Client: How does a binder grip a surface where glutamates crowd around small hydrophobic patches? It must cover the nonpolar parts without stranding the charges. My target is ATP synthase subunit delta from Lentisphaera, and my binder is a nanobody, with each chain numbered sequentially.

Target: MLTSKAAKRYAKAFFSLAQDKGKLDEVRADFNALAELAAQSEELTTFLSSPLVAQDKRLELLKSLFEGKIGATAMSFVTFLNQKDRTPVLAEVCEYFEVFCNEAANVQLVTITSAQELSETQVKAIEVKLEAKLNKTIKASTELDASLLGGFKIAIGDQVIDHSITAQLNSLKQSIVNA

Starting nanobody: QVQLQESGGGLVQAGGSLRLSCAASGGTSSLRALAWFRQAPGKAREFAAGIRRGDGSTDYEDSVKGRFTISRDNAKNTMYLQMNSLKPEDTAVYYCAASTSILLDAEYFTQFKQYWGKGTQVTVSS

Co-folded model of the target and the binder:
């Protein structure tokens, strides 16, 4: 709630600073690694949120964990969050940063679910059609779901397009509205 | 492969209540947030409520805030939506959704890898 709003603000500020310094790709990679570590480690998440750790001790541990493993720019952003007692939102900041990077690059993520594995050529054909219709760069990920029996589903933002390739492409032309 | 299955939909009179369930199965360890979206006839699918699996943080669309309560049972990989004080305007197909992101923000929930259920119909009669 209030912390999520703060996380977005920090991420936007960090994005702007990293962009100005020409460090966007470096910080993006480091933040993705931090978000992944937080997702896999309940201990890290608990530590970041603990009211029992003093700020100076928390910084000492953060440096022990990350200094020399992430770049100086990313480390400075983590240090800043610690100074503001906002380490509970570190993972959110990292994920908002990724969103802002995608927005700046005009990238739309989609998930393609199919009954059988789609070939690289089939995935590319879907990406090309979506790129033309949305005027965005498409980055697709794929999933298998045998219960579909045939065809595929495409998740784009809050929309899901289902059924045969021909019907789904025609439906996509008519239904997609994005900015 | 993650699969989401909704249940609990049905017909109810205005002012009534329903409780929706969404069971997640398959490789669910990467799922960080769960949400309910709804699609009224002739309208776009819209976010209704979301919950983070880790700390249980929630977010709600303004039109349902105070009336709907989202919850989860991580041991059962199940999410619930308690819908109270239902109105005819709440009539929609309700979809369970899951994301690898912890963001509950309606605009950004779907900016990461995501999974969808088949939907369950909720009909509120006047």
């Amino acid at each position: 709630m209030l912390t999520s709003k703060a996380a977005k603000r920090y991420a936007k500020a960090f994005f702007s600073l990293a962009q100005d310094k020409g460090k966007l790709d470096e910080v993006r990679a480091d933040f993705n690694a931090l978000a992944e570590l937080a997702a896999q480690s309940e201990e890290l998440t608990t530590f970041l949120s603990s009211p029992l750790v003093a700020q100076d001790k928390r910084l000492e541990l953060l440096k022990s964990l990350f200094e020399g493993k992430i770049g100086a720019t990313a480390m400075s952003f983590v240090t800043f969050l610690n100074q503001k007692d906002r380490t509970p939102v570190l993972a959110e900041v990292c994920e908002y940063f990724e969103v802002f990077c995608n927005e700046a690059a005009n990238v739309q993520l989609v998930t393609i679910t199919s009954a059988q594995e789609l070939s690289e050529t089939q995935v590319k054909a879907i990406e090309v059609k979506l790129e033309a219709k949305l005027n965005k760069t498409i980055k697709a990920s794929t999933e298998l779901d045998a219960s579909l029996l045939g065809g595929f589903k495409i998740a784009i933002g809050d929309q899901v397009i289902d059924h045969s390739i021909t019907a789904q492409l025609n439906s996509l032309k008519q239904s997609i509205v994005n900015a | 492969q993650v699969q989401l299955q909704e249940s609990g939909g049905g017909l109810v009179q205005a002012g009534g209540s329903l409780r929706l369930s969404c069971a997640a199965s398959g490789g669910t360890s990467s799922l960080r947030a769960l949400a309910w979206f709804r699609q009224a006839p002739g309208k776009a699918r819209e976010f209704a409520a979301g919950i983070r699996r880790g700390d249980g943080s929630t977010d709600y669309e303004d039109s349902v805030k105070g009336r709907f309560t989202i919850s989860r049972d991580n041991a059962k990989n199940t999410m619930y939506l308690q819908m109270n004080s239902l109105k005819p305007e709440d009539t929609a197909v309700y979809y369970c959704a899951a994301s690898t992101s912890i963001l509950l923000d309606a605009e950004y929930f779907t900016q990461f890898k995501q999974y969808w259920g088949k939907g369950t119909q909720v009909t509120v009669s006047s």

Consultant: All the structures and binding outcomes here are computed, not measured. Each candidate is compared with the template, the best design so far.

Client: In CDR3, I102 rests against target A91 and E92, and its backbone hydrogen-bonds to E95. How would I102T change engagement?

Consultant: Predicted engagement weakens sharply. Threonine keeps the backbone bond and adds another to E95, but loses the A91 and E92 contacts. Nonpolar coverage probably matters more here than an extra hydrogen bond.

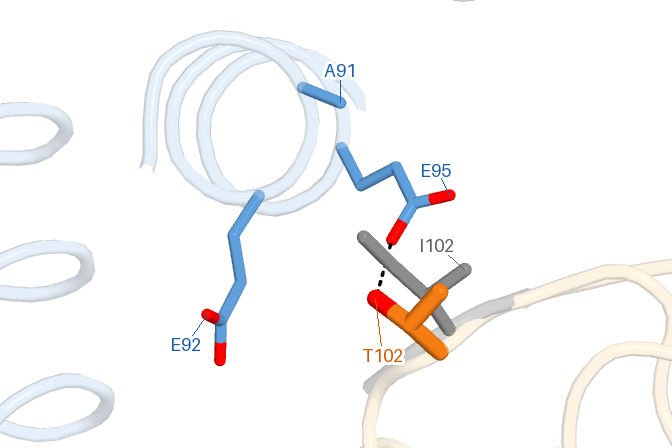
I102T beside target A91, E92 and E95, with the old side chain gray, the new one orange and target residues blue. Throughout, dashed lines are the polar contacts of just the one model drawn; the text goes by what most predictions agree on, which may be fewer bonds.

Client: Also in CDR3, D105 forms a salt bridge with target K8, and K113 with target E143. Does I102L/D105A/K113E leave binding better or worse?

Consultant: Far worse in the prediction, with no reliable placement of the binder. Removing both salt bridges and facing E143 with a negative charge could explain it, but no substitution is isolated.

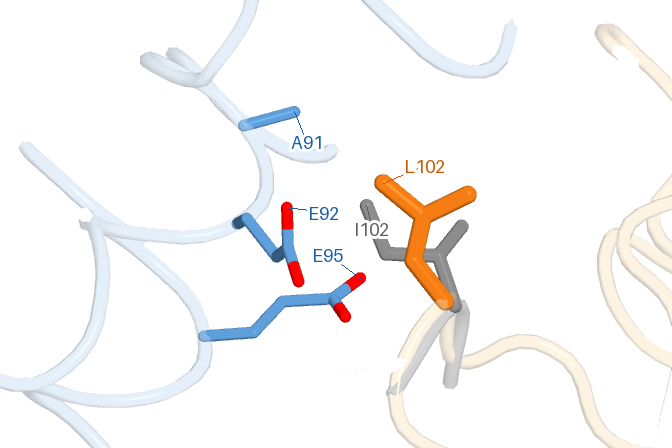
I102L with target A91, E92 and E95.

Client: CDR3's Y115 touches and hydrogen-bonds to target E143. Does the Y115W candidate bind less well than the template?

Consultant: No, it is predicted to bind about as well, so the template stays. Tryptophan lies against E143 without the hydrogen bond, suggesting that ring contact may suffice.

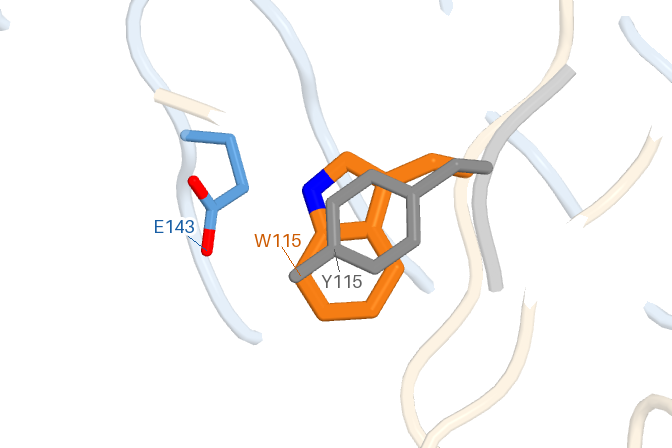
Y115W with target E143.

Client: R52 in CDR2 lies against target E92 and forms a salt bridge. What would R52N do to engagement?

Consultant: It is expected to weaken it greatly, leaving the binding position uncertain. Asparagine is shorter and neutral, so it probably cannot replace arginine's reach and charge.

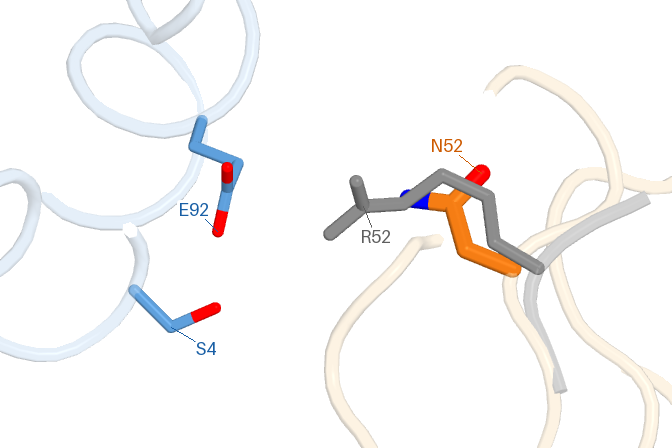
R52N overlaid on the earlier design's pose, with target S4 and E92.

Client: CDR3's F112 covers target E95, E98 and V99. Tell me whether F112L binds better or worse.

Consultant: Worse, as modelled. Leucine only grazes target V99 and L109, apparently lacking the breadth to span the glutamates' carbon chains.

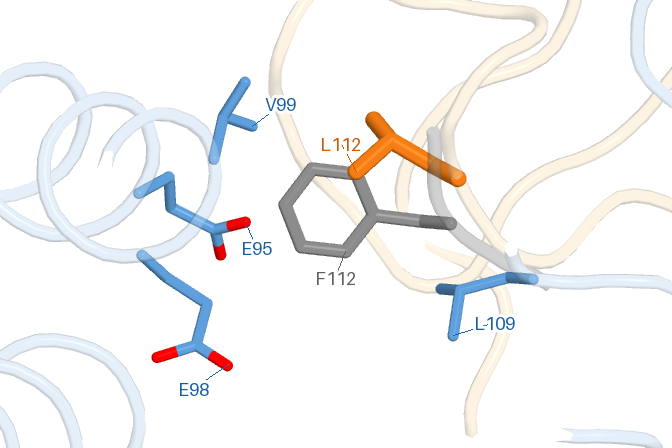
F112L with target E95, E98, V99 and L109.

Client: Y108 in CDR3 nestles against target K8, Y96 and V99. Does Y108R bind less well?

Consultant: Yes, much less well by prediction. Arginine finds no lasting partner. This patch likely suits an aromatic ring, while K8 may repel a positive charge.

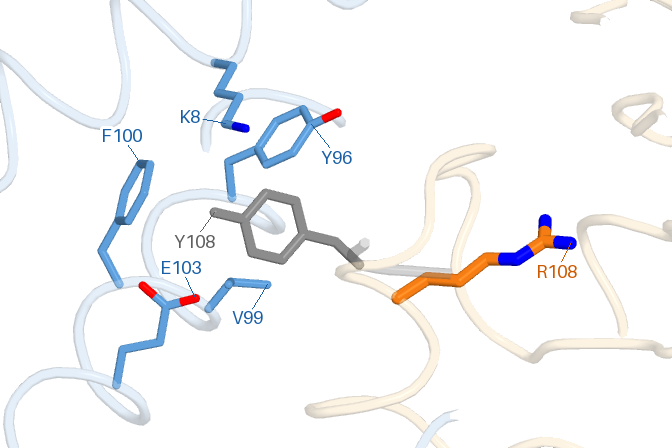
Y108R with target K8, Y96, V99, F100 and E103.

Client: Q111 in CDR3 touches target V99. How would Q111I affect engagement?

Consultant: Computed engagement falls steeply. Isoleucine contacts target V99 and L109, but the binder's framework residues Q1, F37 and R45 lose their contacts. A branched side chain here may shift how the whole nanobody sits.

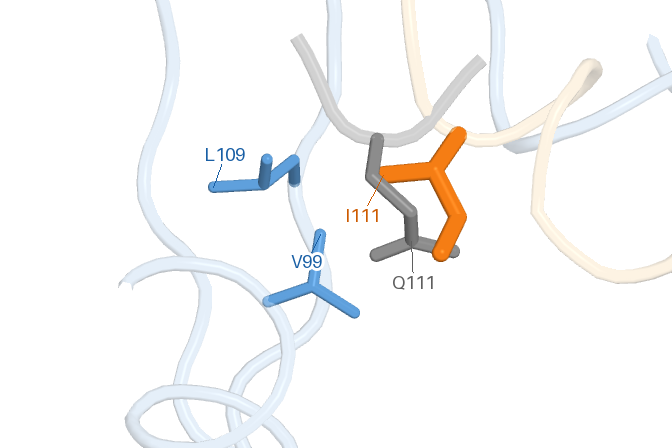
Q111I with target V99 and L109.

Client: Within CDR3, L103 contacts target E92, E95 and Y96, E107 sits near the similarly charged target E103, and Y115 bonds to target E143. Is L103M/E107L/Y115K better or worse?

Consultant: Predicted binding is far worse, and no dependable arrangement emerges. Any relief of charge repulsion is hidden among the combined changes.

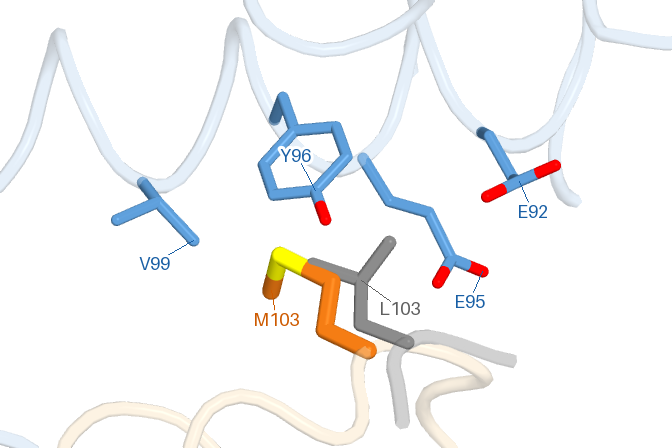
L103M overlaid on the earlier design's pose, with target E92, E95, Y96 and V99.

Client: Does L103M alone, at that same contact with target E92, E95 and Y96, bind less well than the template?

Consultant: Yes, far less well in the model, again without a settled position. This substitution could alone account for the previous result. Methionine is also hydrophobic, so leucine's branched shape probably matters.

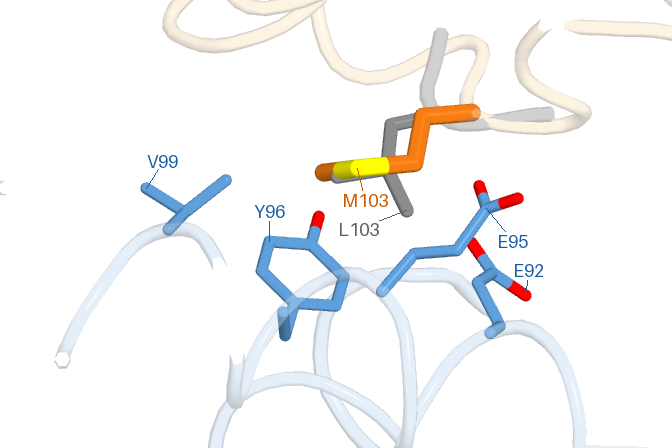
L103M with target E92, E95, Y96 and V99.

Client: Back to binder I102, beside target A91 and E92. How would I102Y change engagement?

Consultant: It is predicted to weaken it. Tyrosine touches target A39, A91 and E95 and hydrogen-bonds to the backbone of A38 and A39. However, binder D105 loses its salt bridge and F37 and R45 lose contact, so the larger ring may displace the binder.

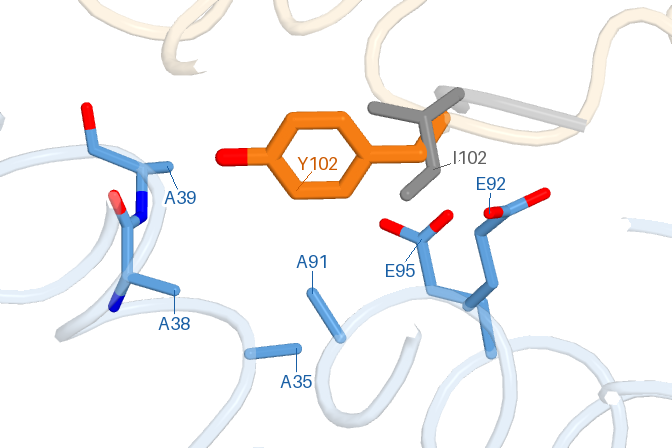
I102Y with target A35, A38, A39, A91, E92 and E95.

Client: Binder I102 and L103 both touch target E92, and binder Q111 meets V99. Tell me whether I102K/L103Y/Q111V binds better or worse.

Consultant: Far worse, by prediction, with no trustworthy docking. Crowding is plausible, but the substitutions cannot be separated.

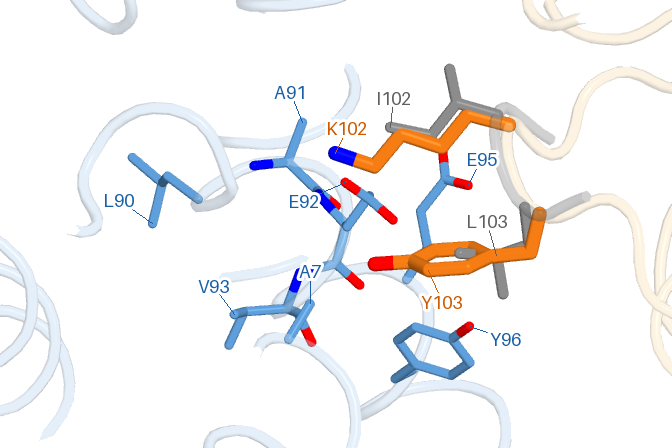
L103Y and I102K overlaid on the earlier design's pose, with target residues including A91, E92, E95 and Y96.

Client: S101 in CDR3 hydrogen-bonds to target E95. Does S101G bind less well?

Consultant: No, it is predicted to bind better and becomes the template. Glycine only brushes E95, but binder I102 now lies against that glutamate. Binder Y108 gains a hydrogen bond to target K8, while D105 loses its salt bridge. Glycine may let the loop settle more comfortably.

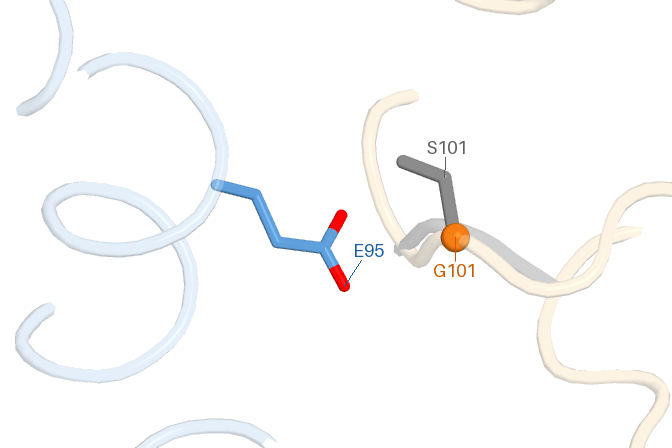
S101G with target E95.

Client: In this template, R52 pairs with target E92, Q111 touches target V99, and F112 covers target E95 and V99. What would R52T/Q111L/F112W do to engagement?

Consultant: Modelled engagement drops sharply, and the placement is unresolved. Losing arginine's charge fits the R52N result, though the other substitutions may contribute.

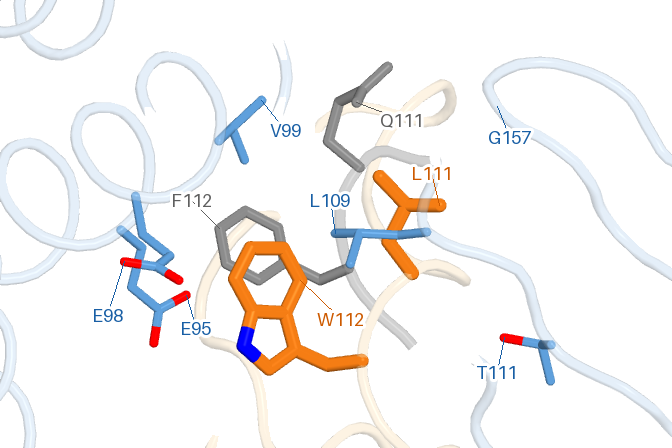
F112W and Q111L with target residues including E95, E98, V99 and L109.

Client: CDR3's Q114 touches target A155 and hydrogen-bonds to target T111 and G157. R52 and I102 still meet target E92. Is R52T/I102F/Q114D better or worse?

Consultant: Far worse in the prediction, with no convincing fit. It again removes arginine, and adds bulk and negative charge against an acidic surface. Any of these could be responsible.

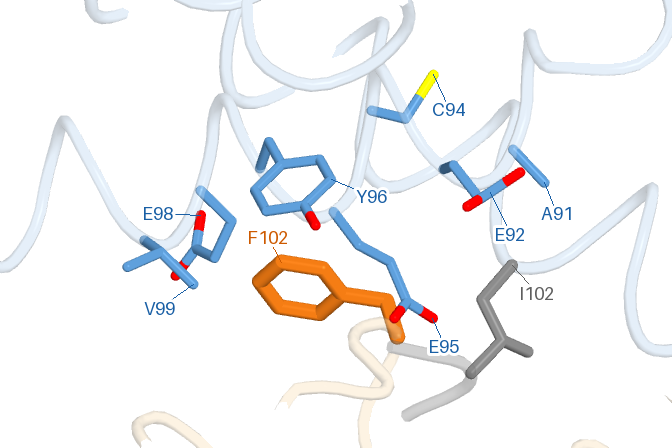
I102F overlaid on the earlier design's pose, with target residues including A91, E92 and E95.

Client: Binder L103 still sits among target E92, E95 and Y96. Does L103T bind less well?

Consultant: Yes, predicted binding is much poorer, with no well-defined position. Threonine is smaller and polar. Together with the methionine result, this suggests a snug site that needs both leucine's shape and its hydrophobicity.

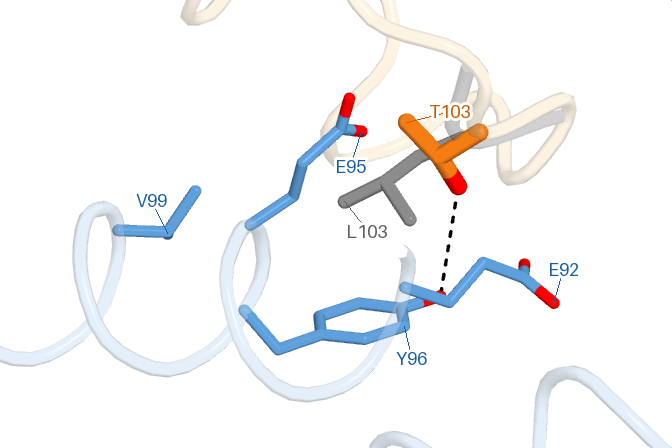
L103T with target E92, E95, Y96 and V99.

Client: R32 in CDR1 touches target A39, I102 covers target A91, E92 and E95, and Q114 meets target T111, A155 and G157. How would R32K/I102L/Q114T change engagement?

Consultant: It is predicted to strengthen it, and this candidate becomes the template. Lysine keeps the A39 contact and adds a salt bridge to E95, leucine preserves isoleucine's contacts, and threonine just skims target T111. The new charge pair may help, but no substitution can claim the gain alone.

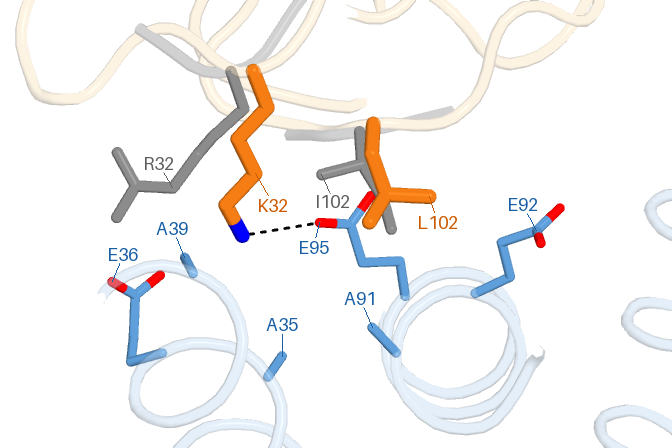
I102L and R32K with target A35, E36, A39, A91, E92 and E95.

Client: Binder Q111 still leans on target V99. Tell me whether Q111G binds better or worse.

Consultant: Better, as computed, so it is carried forward. Glycine hardly touches target V99 and L109. Binder D105 and E107 now form salt bridges with target K8, and D105 meets Y96, although binder K32 leaves A39 and Y108 loses its hydrogen bond to K8. Given the isoleucine result, this position probably benefits from room or backbone freedom.

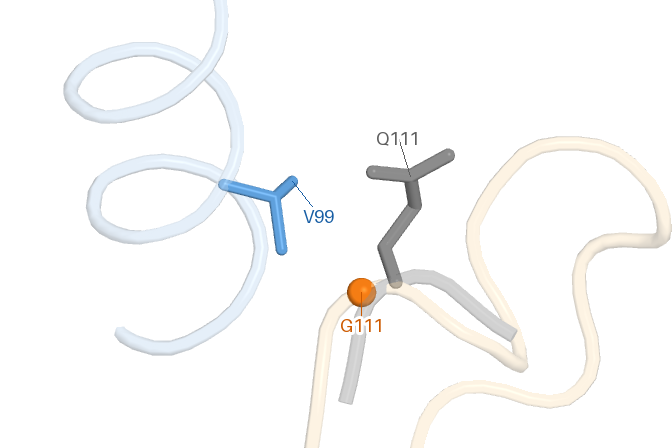
Q111G with target V99.

Client: Which design is best overall?

Consultant: The one carrying R32K/S101G/I102L/Q111G/Q114T. Its predicted binding is far better than the starting nanobody's, and its interface is modelled with confidence.

Final nanobody: QVQLQESGGGLVQAGGSLRLSCAASGGTSSLKALAWFRQAPGKAREFAAGIRRGDGSTDYEDSVKGRFTISRDNAKNTMYLQMNSLKPEDTAVYYCAASTGLLLDAEYFTGFKTYWGKGTQVTVSS

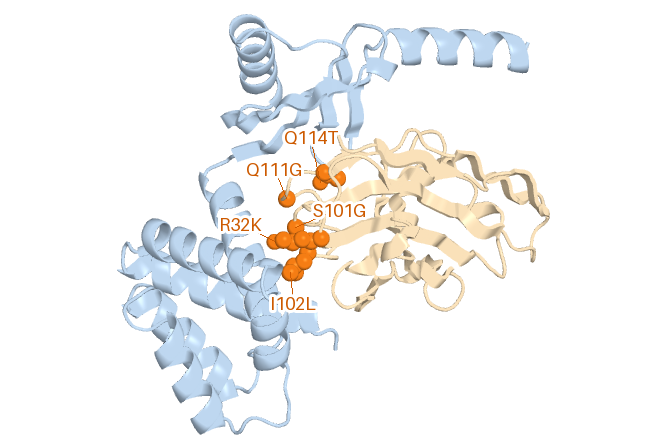
The final complex, with the target pale blue, the binder pale orange and side chains that differ from the start as orange spheres.

Client: What does this target want from a binder?

Consultant: The predictions favor nonpolar coverage of the helix bearing target E92, E95, Y96 and V99. On the binder, that means leucine or isoleucine at 102, leucine at 103, and the aromatic rings of Y108 and F112. Glycines at 101 and 111 are favored, probably because they help CDR3 settle.

Complementary charges surround this core. Binder R52 pairs with target E92, K32 with E95, and K113 with E143, while binder D105 and E107 meet target K8. Of those, only R52 is tested alone. Binder position 115 accepts tyrosine or tryptophan, and the framework's F37, R45 and W116 lie against target D158.

The predictions argue against removing the binder's arginine at 52, replacing its leucine at 103, trading away the rings at 108 and 112, putting threonine or tyrosine at 102, or placing a branched side chain at 111. They also discourage judging a substitution by its own new contacts, since those can come at a cost elsewhere in the interface.